# Designing a nanobody against an NAD-dependent epimerase/dehydratase

The chemical problem at this site was to satisfy a strand's polar backbone while covering the mixture of oily and charged side chains around it. The target was an NAD-dependent epimerase/dehydratase family protein from Bacilli, possibly a single domain of it. Every structure and effect on binding described here was computed, not measured.

Target sequence: MKNILITGTNSYSRNSLSSWLTRYPDDYSIDTISLRDNAWKAKDFSYYDVVFHVAGIAHVSSDPNMEEEYYRVNRDLTIETAEKAKRDGAEQFIFMTVL

Starting nanobody: QVQLQESGGGLVQAGGSLRLSCAASGSTLSIILMGWYRQAPGKEREFVAGIFEADYTRYADSVKGRFTISRDNAKNTVYLQMNSLKPEDTAVYYCAVNLGMVNIFREPEESEYDYWGQGTQVTVSS

Predicted complex (target, then binder):
Amino acid sequence: MKNILITGTNSYSRNSLSSWLTRYPDDYSIDTISLRDNAWKAKDFSYYDVVFHVAGIAHVSSDPNMEEEYYRVNRDLTIETAEKAKRDGAEQFIFMTVL
Amino acid sequence: QVQLQESGGGLVQAGGSLRLSCAASGSTLSIILMGWYRQAPGKEREFVAGIFEADYTRYADSVKGRFTISRDNAKNTVYLQMNSLKPEDTAVYYCAVNLGMVNIFREPEESEYDYWGQGTQVTVSS
Repeated sequence: MKNILITGTNSYSRNSLSSWLTRYPDDYSIDTISLRDNAWKAKDFSYYDVVFHVAGIAHVSSDPNMEEEYYRVNRDLTIETAEKAKRDGAEQFIFMTVL
Repeated sequence: QVQLQESGGGLVQAGGSLRLSCAASGSTLSIILMGWYRQAPGKEREFVAGIFEADYTRYADSVKGRFTISRDNAKNTVYLQMNSLKPEDTAVYYCAVNLGMVNIFREPEESEYDYWGQGTQVTVSS
């Protein structure tokens, strides 16, 4: 049994991965948490063996400045979440993109 | 589908410098990790450098302090700046990318890279 936390800013992406993993209920225990606000910073990640971080593909307009800012924010959030997962003792941090 | 095109190889004297480029095209928004490998004649292909984001770079011990990997996401291009070149750096250099998933708490294995370039020859004369 592996305890898994799914993180990300997009609920569809988190829920889709959760639904896929629940096909194997004897192998995984799955929680999800949104990264859209700061509540995740107070959550204790030490229960989890694996943090699955799901980044969505940018759906911004063709404006290059908005696209670049979207990627910068997602990168910073990914790094911050990975550092917390490491501090809290997670064994793995899996970065995943969804097209 | 991702296509990779290396450039910047060539012949250089020991102590010299080269900058390798690898331009990615196709479904590049899925690219998570980019890296460089090299293969000298009669040897197995070996890791040189990898980059996840600007803050997460890794280098083989034999190139630390001499080689620098960098990434330009606007151009979908990864670079390898090679300084203080030695004859032992002579090899075909390959660009490689990972799509999908990566465990960033450990260095990826060679088998985890999904697409490879055709390679560019670097020759360092003594």

Numbering is sequential along each chain, not by an antibody scheme, and all replaced residues are the binder's. At the start, its CDR3 loop paired with the target's strand from Gln92 to Thr97.

## 1. Positions 30, 99 and 103

The first round put tryptophan in place of Ser30, threonine in place of Leu99 and aspartate in place of Asn103. Ser30 had touched the target's Leu99, the binder's Leu99 had no steady partner, and Asn103 had hydrogen-bonded to target Gln92. Following these replacements, the nanobody was predicted to bind more strongly, and became the working design.

Trp30 lay against target Ile57 and Thr97, while Thr99 grazed Thr97. Asp103 kept the Gln92 bond and added one to the target's Phe93 backbone. Extra burial and hydrogen bonding may both have helped.

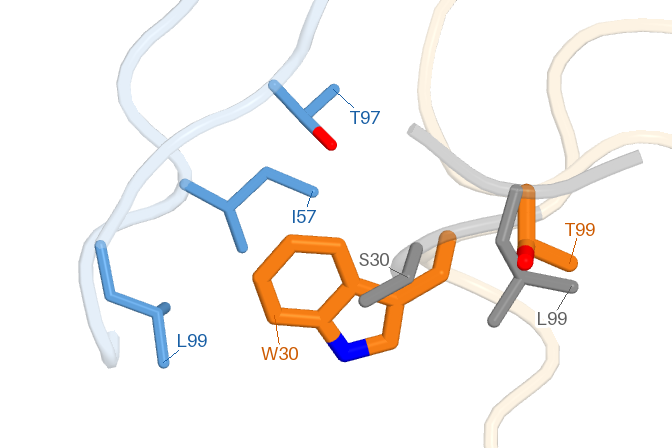
Tryptophan replacing Ser30 and threonine replacing Leu99 near target Ile57, Thr97 and Leu99, with old side chains gray, new ones orange and target residues blue. Here and below, any dashes link polar atoms that lie close in one sampled model; the discussion ignores those that don't recur across predictions.

## 2. Position 56

Asparagine went in place of Tyr56, a CDR2 residue that had touched target Ile79 and hydrogen-bonded to Glu83. The predicted binding outlook was neutral, and the working design stood. Asn56 found no steady partner, suggesting that those contacts contributed little.

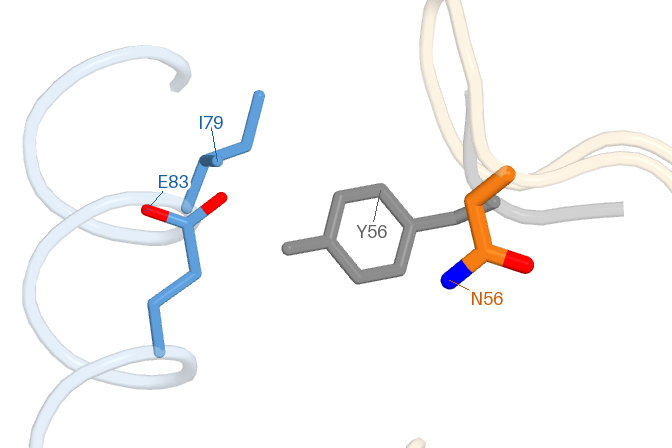
Asparagine replacing Tyr56 near target Ile79 and Glu83.

## 3. Positions 104 and 105

Arginine went in place of Ile104, which had paired with target Phe93, and asparagine in place of Phe105, which had nestled among target Ala82, Ala85, Lys86, Ala90, Gln92 and Phe93. In this variant, the modelled interaction was greatly weakened. No reliable pose emerged, plausibly because polar groups covered this largely oily patch poorly.

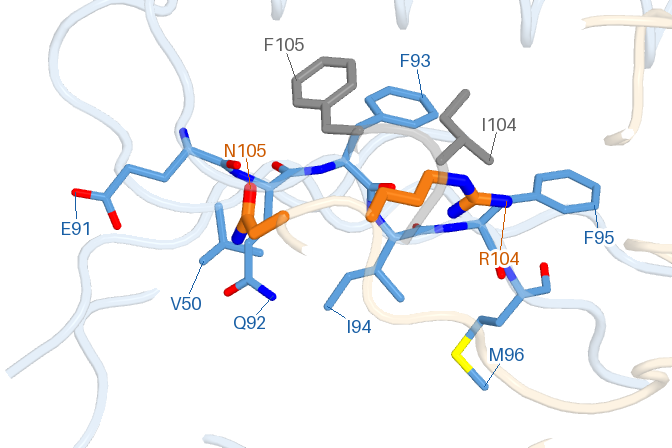
Arginine at 104 and asparagine at 105, laid onto the earlier pose beside target Gln92, Phe93 and Phe95.

## 4. Positions 32 and 52

Serine went in place of Ile32, a neighbor of target Phe95, and tryptophan in place of the binder's Phe52, which had touched target Thr78. It seemed that the pair left predicted affinity lower. Ser32 still reached Phe95, but Trp52 had no steady partner and the binder's Glu53 lost its salt bridge to target Arg75. The larger ring may have unsettled CDR2.

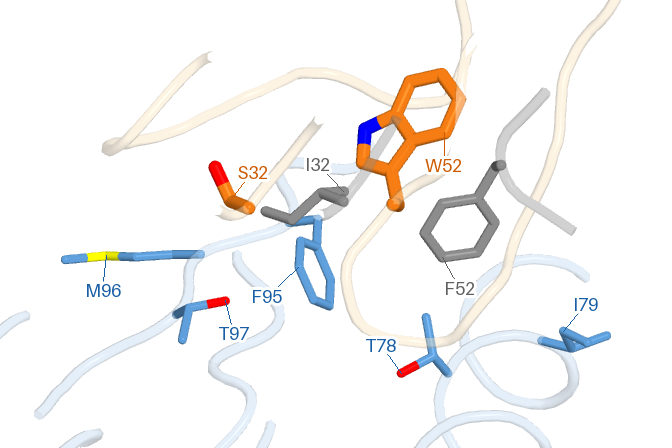
Serine replacing Ile32 and tryptophan replacing Phe52 near target Thr78, Ile79 and Phe95.

## 5. Positions 32, 103 and 105

This round put phenylalanine in place of Ile32, threonine in place of Asp103 and tyrosine in place of Phe105. The originals had met target Phe95, Gln92 and the patch around Ala85, respectively. Following these replacements, predicted binding was far weaker, with no dependable placement. Crowding or lost hydrogen bonds could have been responsible.

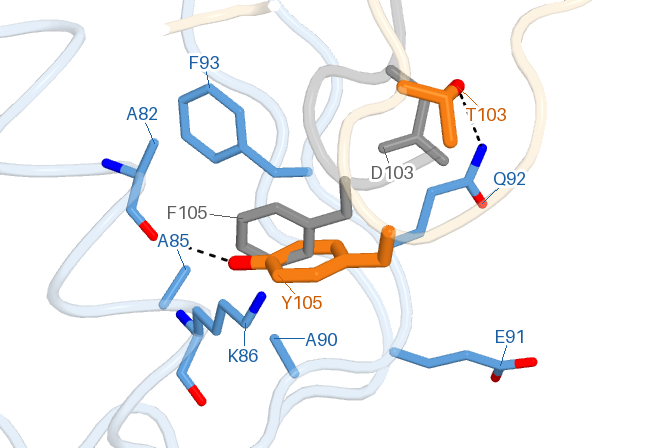
Tyrosine replacing Phe105 and threonine replacing Asp103 near target Ala85, Lys86, Gln92 and Phe93.

## 6. Positions 29, 54 and 100

Serine went in place of Leu29, aspartate in place of Ala54 and isoleucine in place of Gly100. Leu29 had touched target Glu67 and Tyr71, Ala54 had no steady partner, and Gly100 had skimmed target Phe95 to Thr97. The predicted binding outlook was strongly negative. The complex could not be modelled confidently, and the earlier contacts did not explain why.

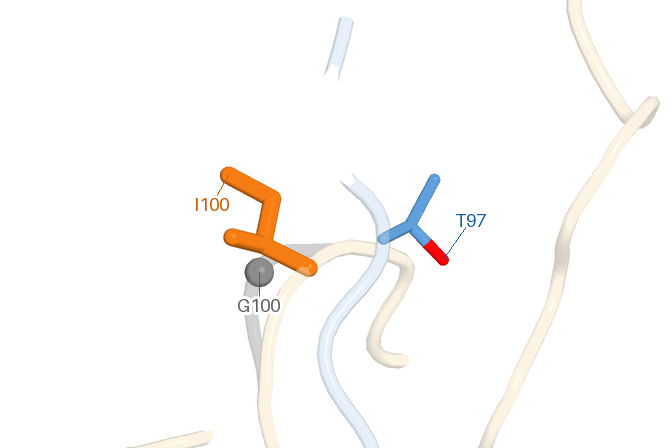
Isoleucine replacing Gly100 beside target Thr97.

## 7. Positions 29, 101 and 103

Serine in place of Leu29, beside target Tyr71, came with leucine in place of Met101 and asparagine in place of Asp103. Met101 had covered target Ile94 and Met96, and Asp103 had bonded to Gln92 and Phe93. In this variant, the computed interaction was much weakened, leaving no trustworthy pose. Asn103 had been workable at the start, so branched leucine fitting worse than flexible methionine was one possible cause.

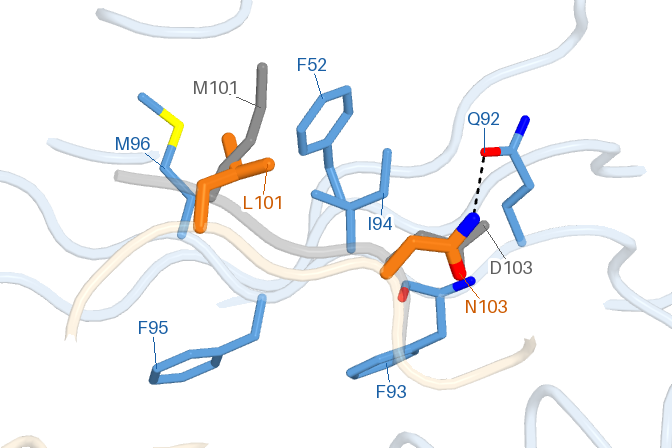
Leucine replacing Met101 and asparagine replacing Asp103 near target Gln92, Ile94 and Met96.

## 8. Positions 29, 53 and 103

Tyrosine went in place of both Leu29 and Glu53, and valine in place of Asp103. The originals had supplied contact with target Tyr71, the Arg75 salt bridge and the bonds to Gln92 and Phe93. Together they appeared to leave predicted affinity lower.

Tyr29 made a backbone hydrogen bond to target Tyr71, and Tyr53 lay against Arg75, Thr78 and Ile79. Val103 touched Gln92 without bonding. The new contacts perhaps failed to repay the lost polar ones.

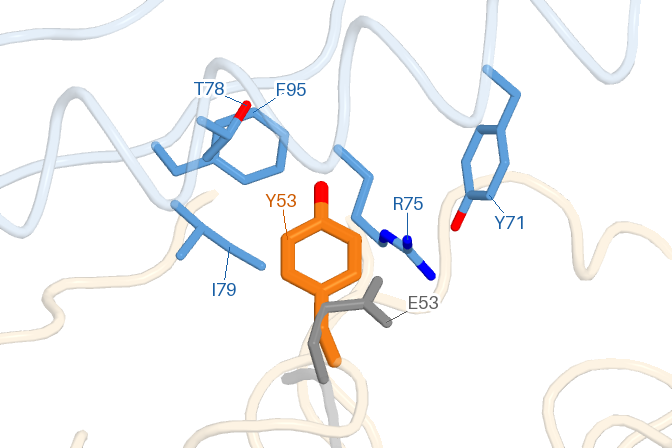
Tyrosine replacing Glu53 near target Arg75, Thr78 and Ile79.

## 9. Position 100

Proline went in place of Gly100, which had lightly touched the target strand around Thr97. Following this replacement, the nanobody was expected to bind far more weakly, and had no settled pose. Proline lacks an amide hydrogen and restricts the backbone, probably obstructing strand pairing.

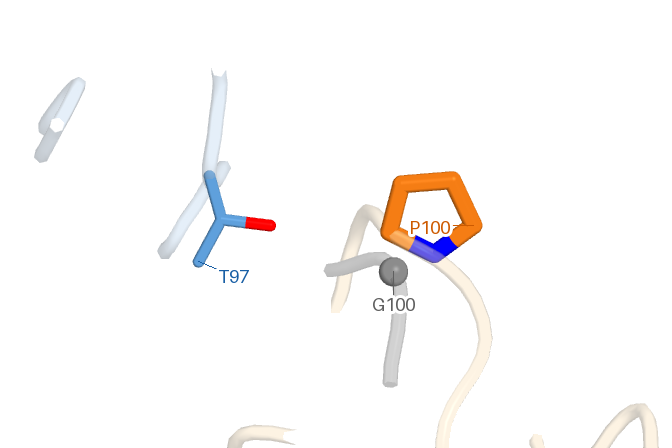
Proline replacing Gly100 beside target Thr97.

## 10. Positions 30, 52 and 103

This round put serine in place of Trp30, tyrosine in place of the binder's Phe52 and asparagine in place of Asp103. The rings had touched target Ile57, Thr97 and Thr78, and the aspartate had bonded to Gln92 and Phe93. The computed binding outlook was very poor, with no credible pose. Two replacements undid first-round changes, which may have cost burial and bonding, though the new hydroxyl could also have interfered.

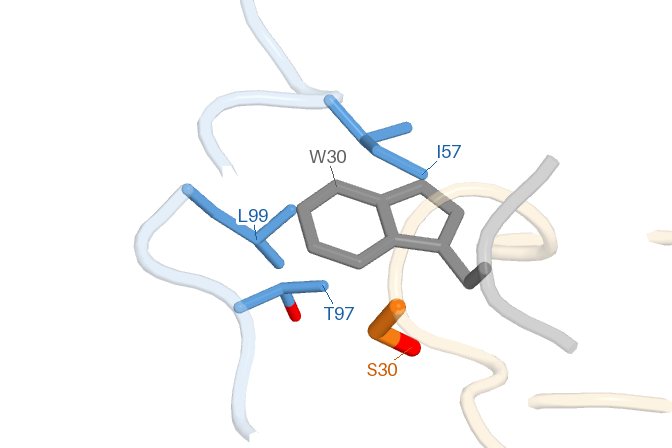
Serine replacing Trp30 near target Ile57, Thr97 and Leu99.

## 11. Positions 29 and 100

Serine went in place of Leu29, next to target Glu67 and Tyr71, and isoleucine in place of Gly100, loosely against target Thr97. In this variant, the predicted interaction was strengthened, and it became the working design.

Ser29 only brushed target Ile57 and Tyr71, while Ile100 hydrogen-bonded through its backbone to Thr97. Isoleucine favors extended conformations and may have steadied the pairing. Round 6 differed only by Asp54, which implicated that aspartate in the earlier loss.

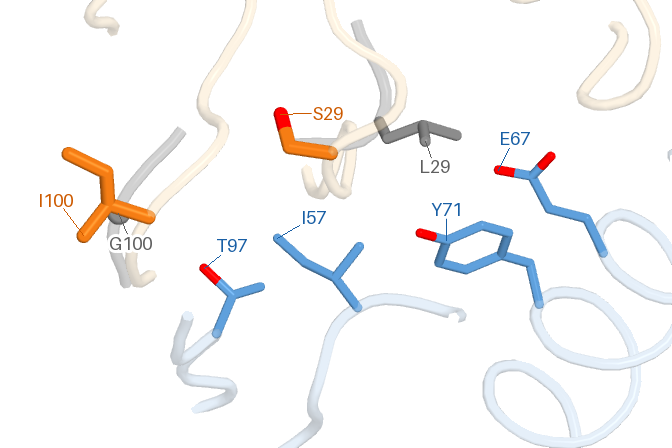
Serine replacing Leu29 and isoleucine replacing Gly100 near target Ile57, Glu67, Tyr71 and Thr97.

## 12. Positions 99 and 102

Alanine went in place of Thr99 and glycine in place of Val102, whose backbones had bonded to target Thr97 and Phe95, respectively. It seemed that these left predicted affinity far lower, with the placement uncertain. Both removed beta-branched side chains, possibly loosening the strand even though the backbone groups remained.

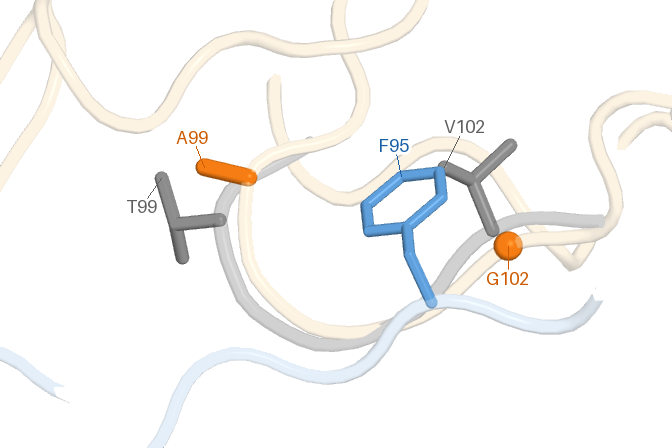
Alanine replacing Thr99 and glycine replacing Val102, with target Phe95.

## 13. Position 104

Phenylalanine went in place of Ile104, which had met target Phe93 through both side chain and backbone. Following this replacement, predicted binding was stronger, and the variant became the working design.

Phe104 kept the backbone bond and reached target Thr78 and Phe95 as well as Phe93, probably filling the aromatic patch better. The gain came even though the binder's Glu53 now sat near the like charge of target Asp76.

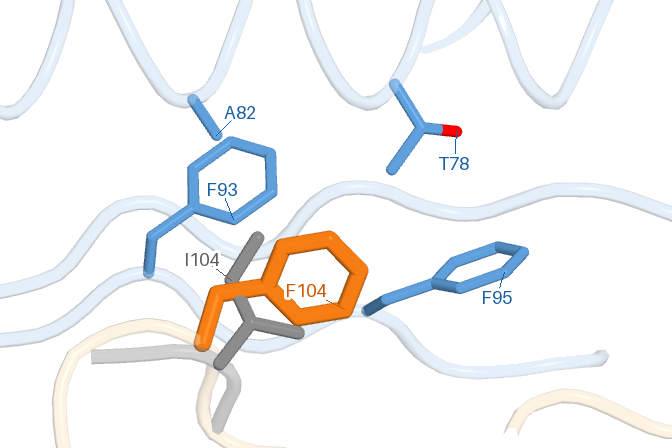
Phenylalanine replacing Ile104 among target Thr78, Ala82, Phe93 and Phe95.

## 14. Positions 32 and 53

Asparagine went in place of Ile32, which had touched target Phe95 and Thr97, and leucine in place of Glu53, beside target Asp76 and Ile79. The predicted binding outlook was sharply negative.

Asn32 retained only Phe95, while Leu53 met target Arg75, Thr78 and Phe95. The binder's Asp55 gained a salt bridge to Arg75, but its Trp30 and Phe52 lost that residue, and Trp30 lost a bond to the target's Gly56 backbone. This rearrangement may have outweighed any relief of repulsion.

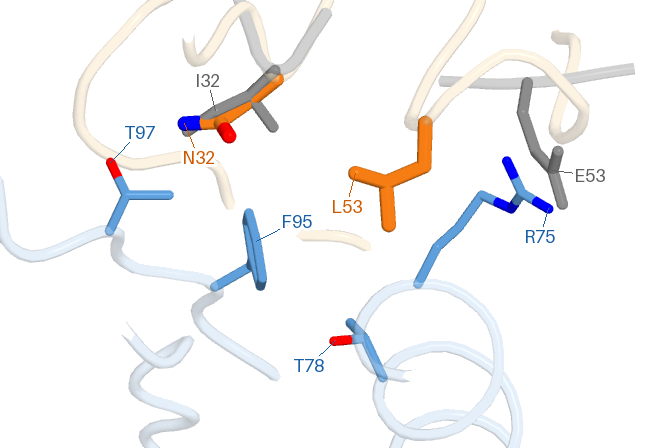
Asparagine replacing Ile32 and leucine replacing Glu53 near target Arg75, Thr78 and Phe95, with the old binder laid onto the new pose.

## 15. Positions 53 and 113

Leucine in place of Glu53, near target Asp76 and Ile79, came with phenylalanine in place of Tyr113, a CDR3 residue without a steady target partner. In this variant, the modelled interaction was severely weakened, and no pose was convincing. Suspicion fell on Leu53, shared with the previous round, although it was never tested alone.

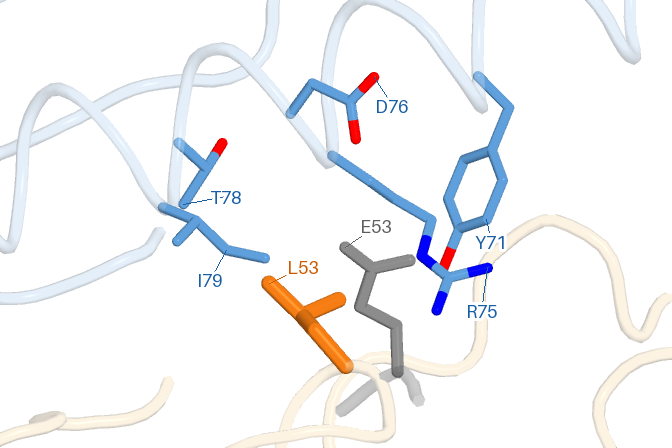
Leucine replacing Glu53 near target Arg75, Asp76 and Ile79.

## 16. Positions 28, 102 and 104

Serine went in place of Thr28, aspartate in place of Val102 and tryptophan in place of Phe104. Thr28 had grazed target Tyr71, while the others had paired with target Phe95 and Phe93. These appeared to leave predicted affinity much lower, without a reliable pose. A charge beside the oily strand or an oversized ring could each have accounted for it.

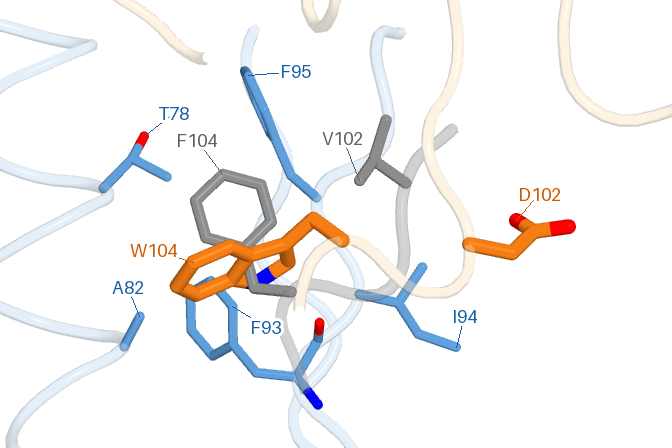
Aspartate at 102 and tryptophan at 104, laid onto the earlier pose near target Thr78, Phe93 and Phe95.

## What the predictions favor

The best design came from round 13 and carried Ser29, Trp30, Thr99, Ile100, Asp103 and Phe104. It was predicted to bind far better than the start, with moderate confidence in its interface.

Final nanobody: QVQLQESGGGLVQAGGSLRLSCAASGSTSWIILMGWYRQAPGKEREFVAGIFEADYTRYADSVKGRFTISRDNAKNTVYLQMNSLKPEDTAVYYCAVNTIMVDFFREPEESEYDYWGQGTQVTVSS

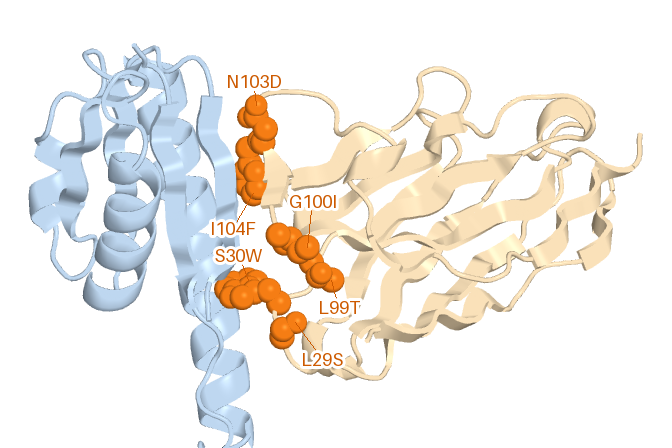
The final complex, with the target pale blue, the binder pale orange and side chains differing from the start as orange spheres.

The predictions favored a CDR3 strand paired with target Phe93, Phe95 and Thr97. Beta-branched residues suited binder positions 99, 100 and 102, methionine at 101 covered target Ile94 and Met96, and aspartate at 103 supplied hydrogen bonds. Phenylalanines at 104 and 105 covered the patches around target Phe93 and Ala85. Alongside, the binder's Trp30, Ile32 and Phe52 gathered around target Phe95, with the two rings also reaching Arg75. Binder Tyr56 appeared dispensable.

The clearest things to avoid were proline at 100 and aspartate at 54. Evidence from combined replacements also argued, less firmly, against polar residues at 32, 104 or 105, larger rings at 52 or 104, glycine or aspartate at 102, and hydrophobic substitutes for Glu53.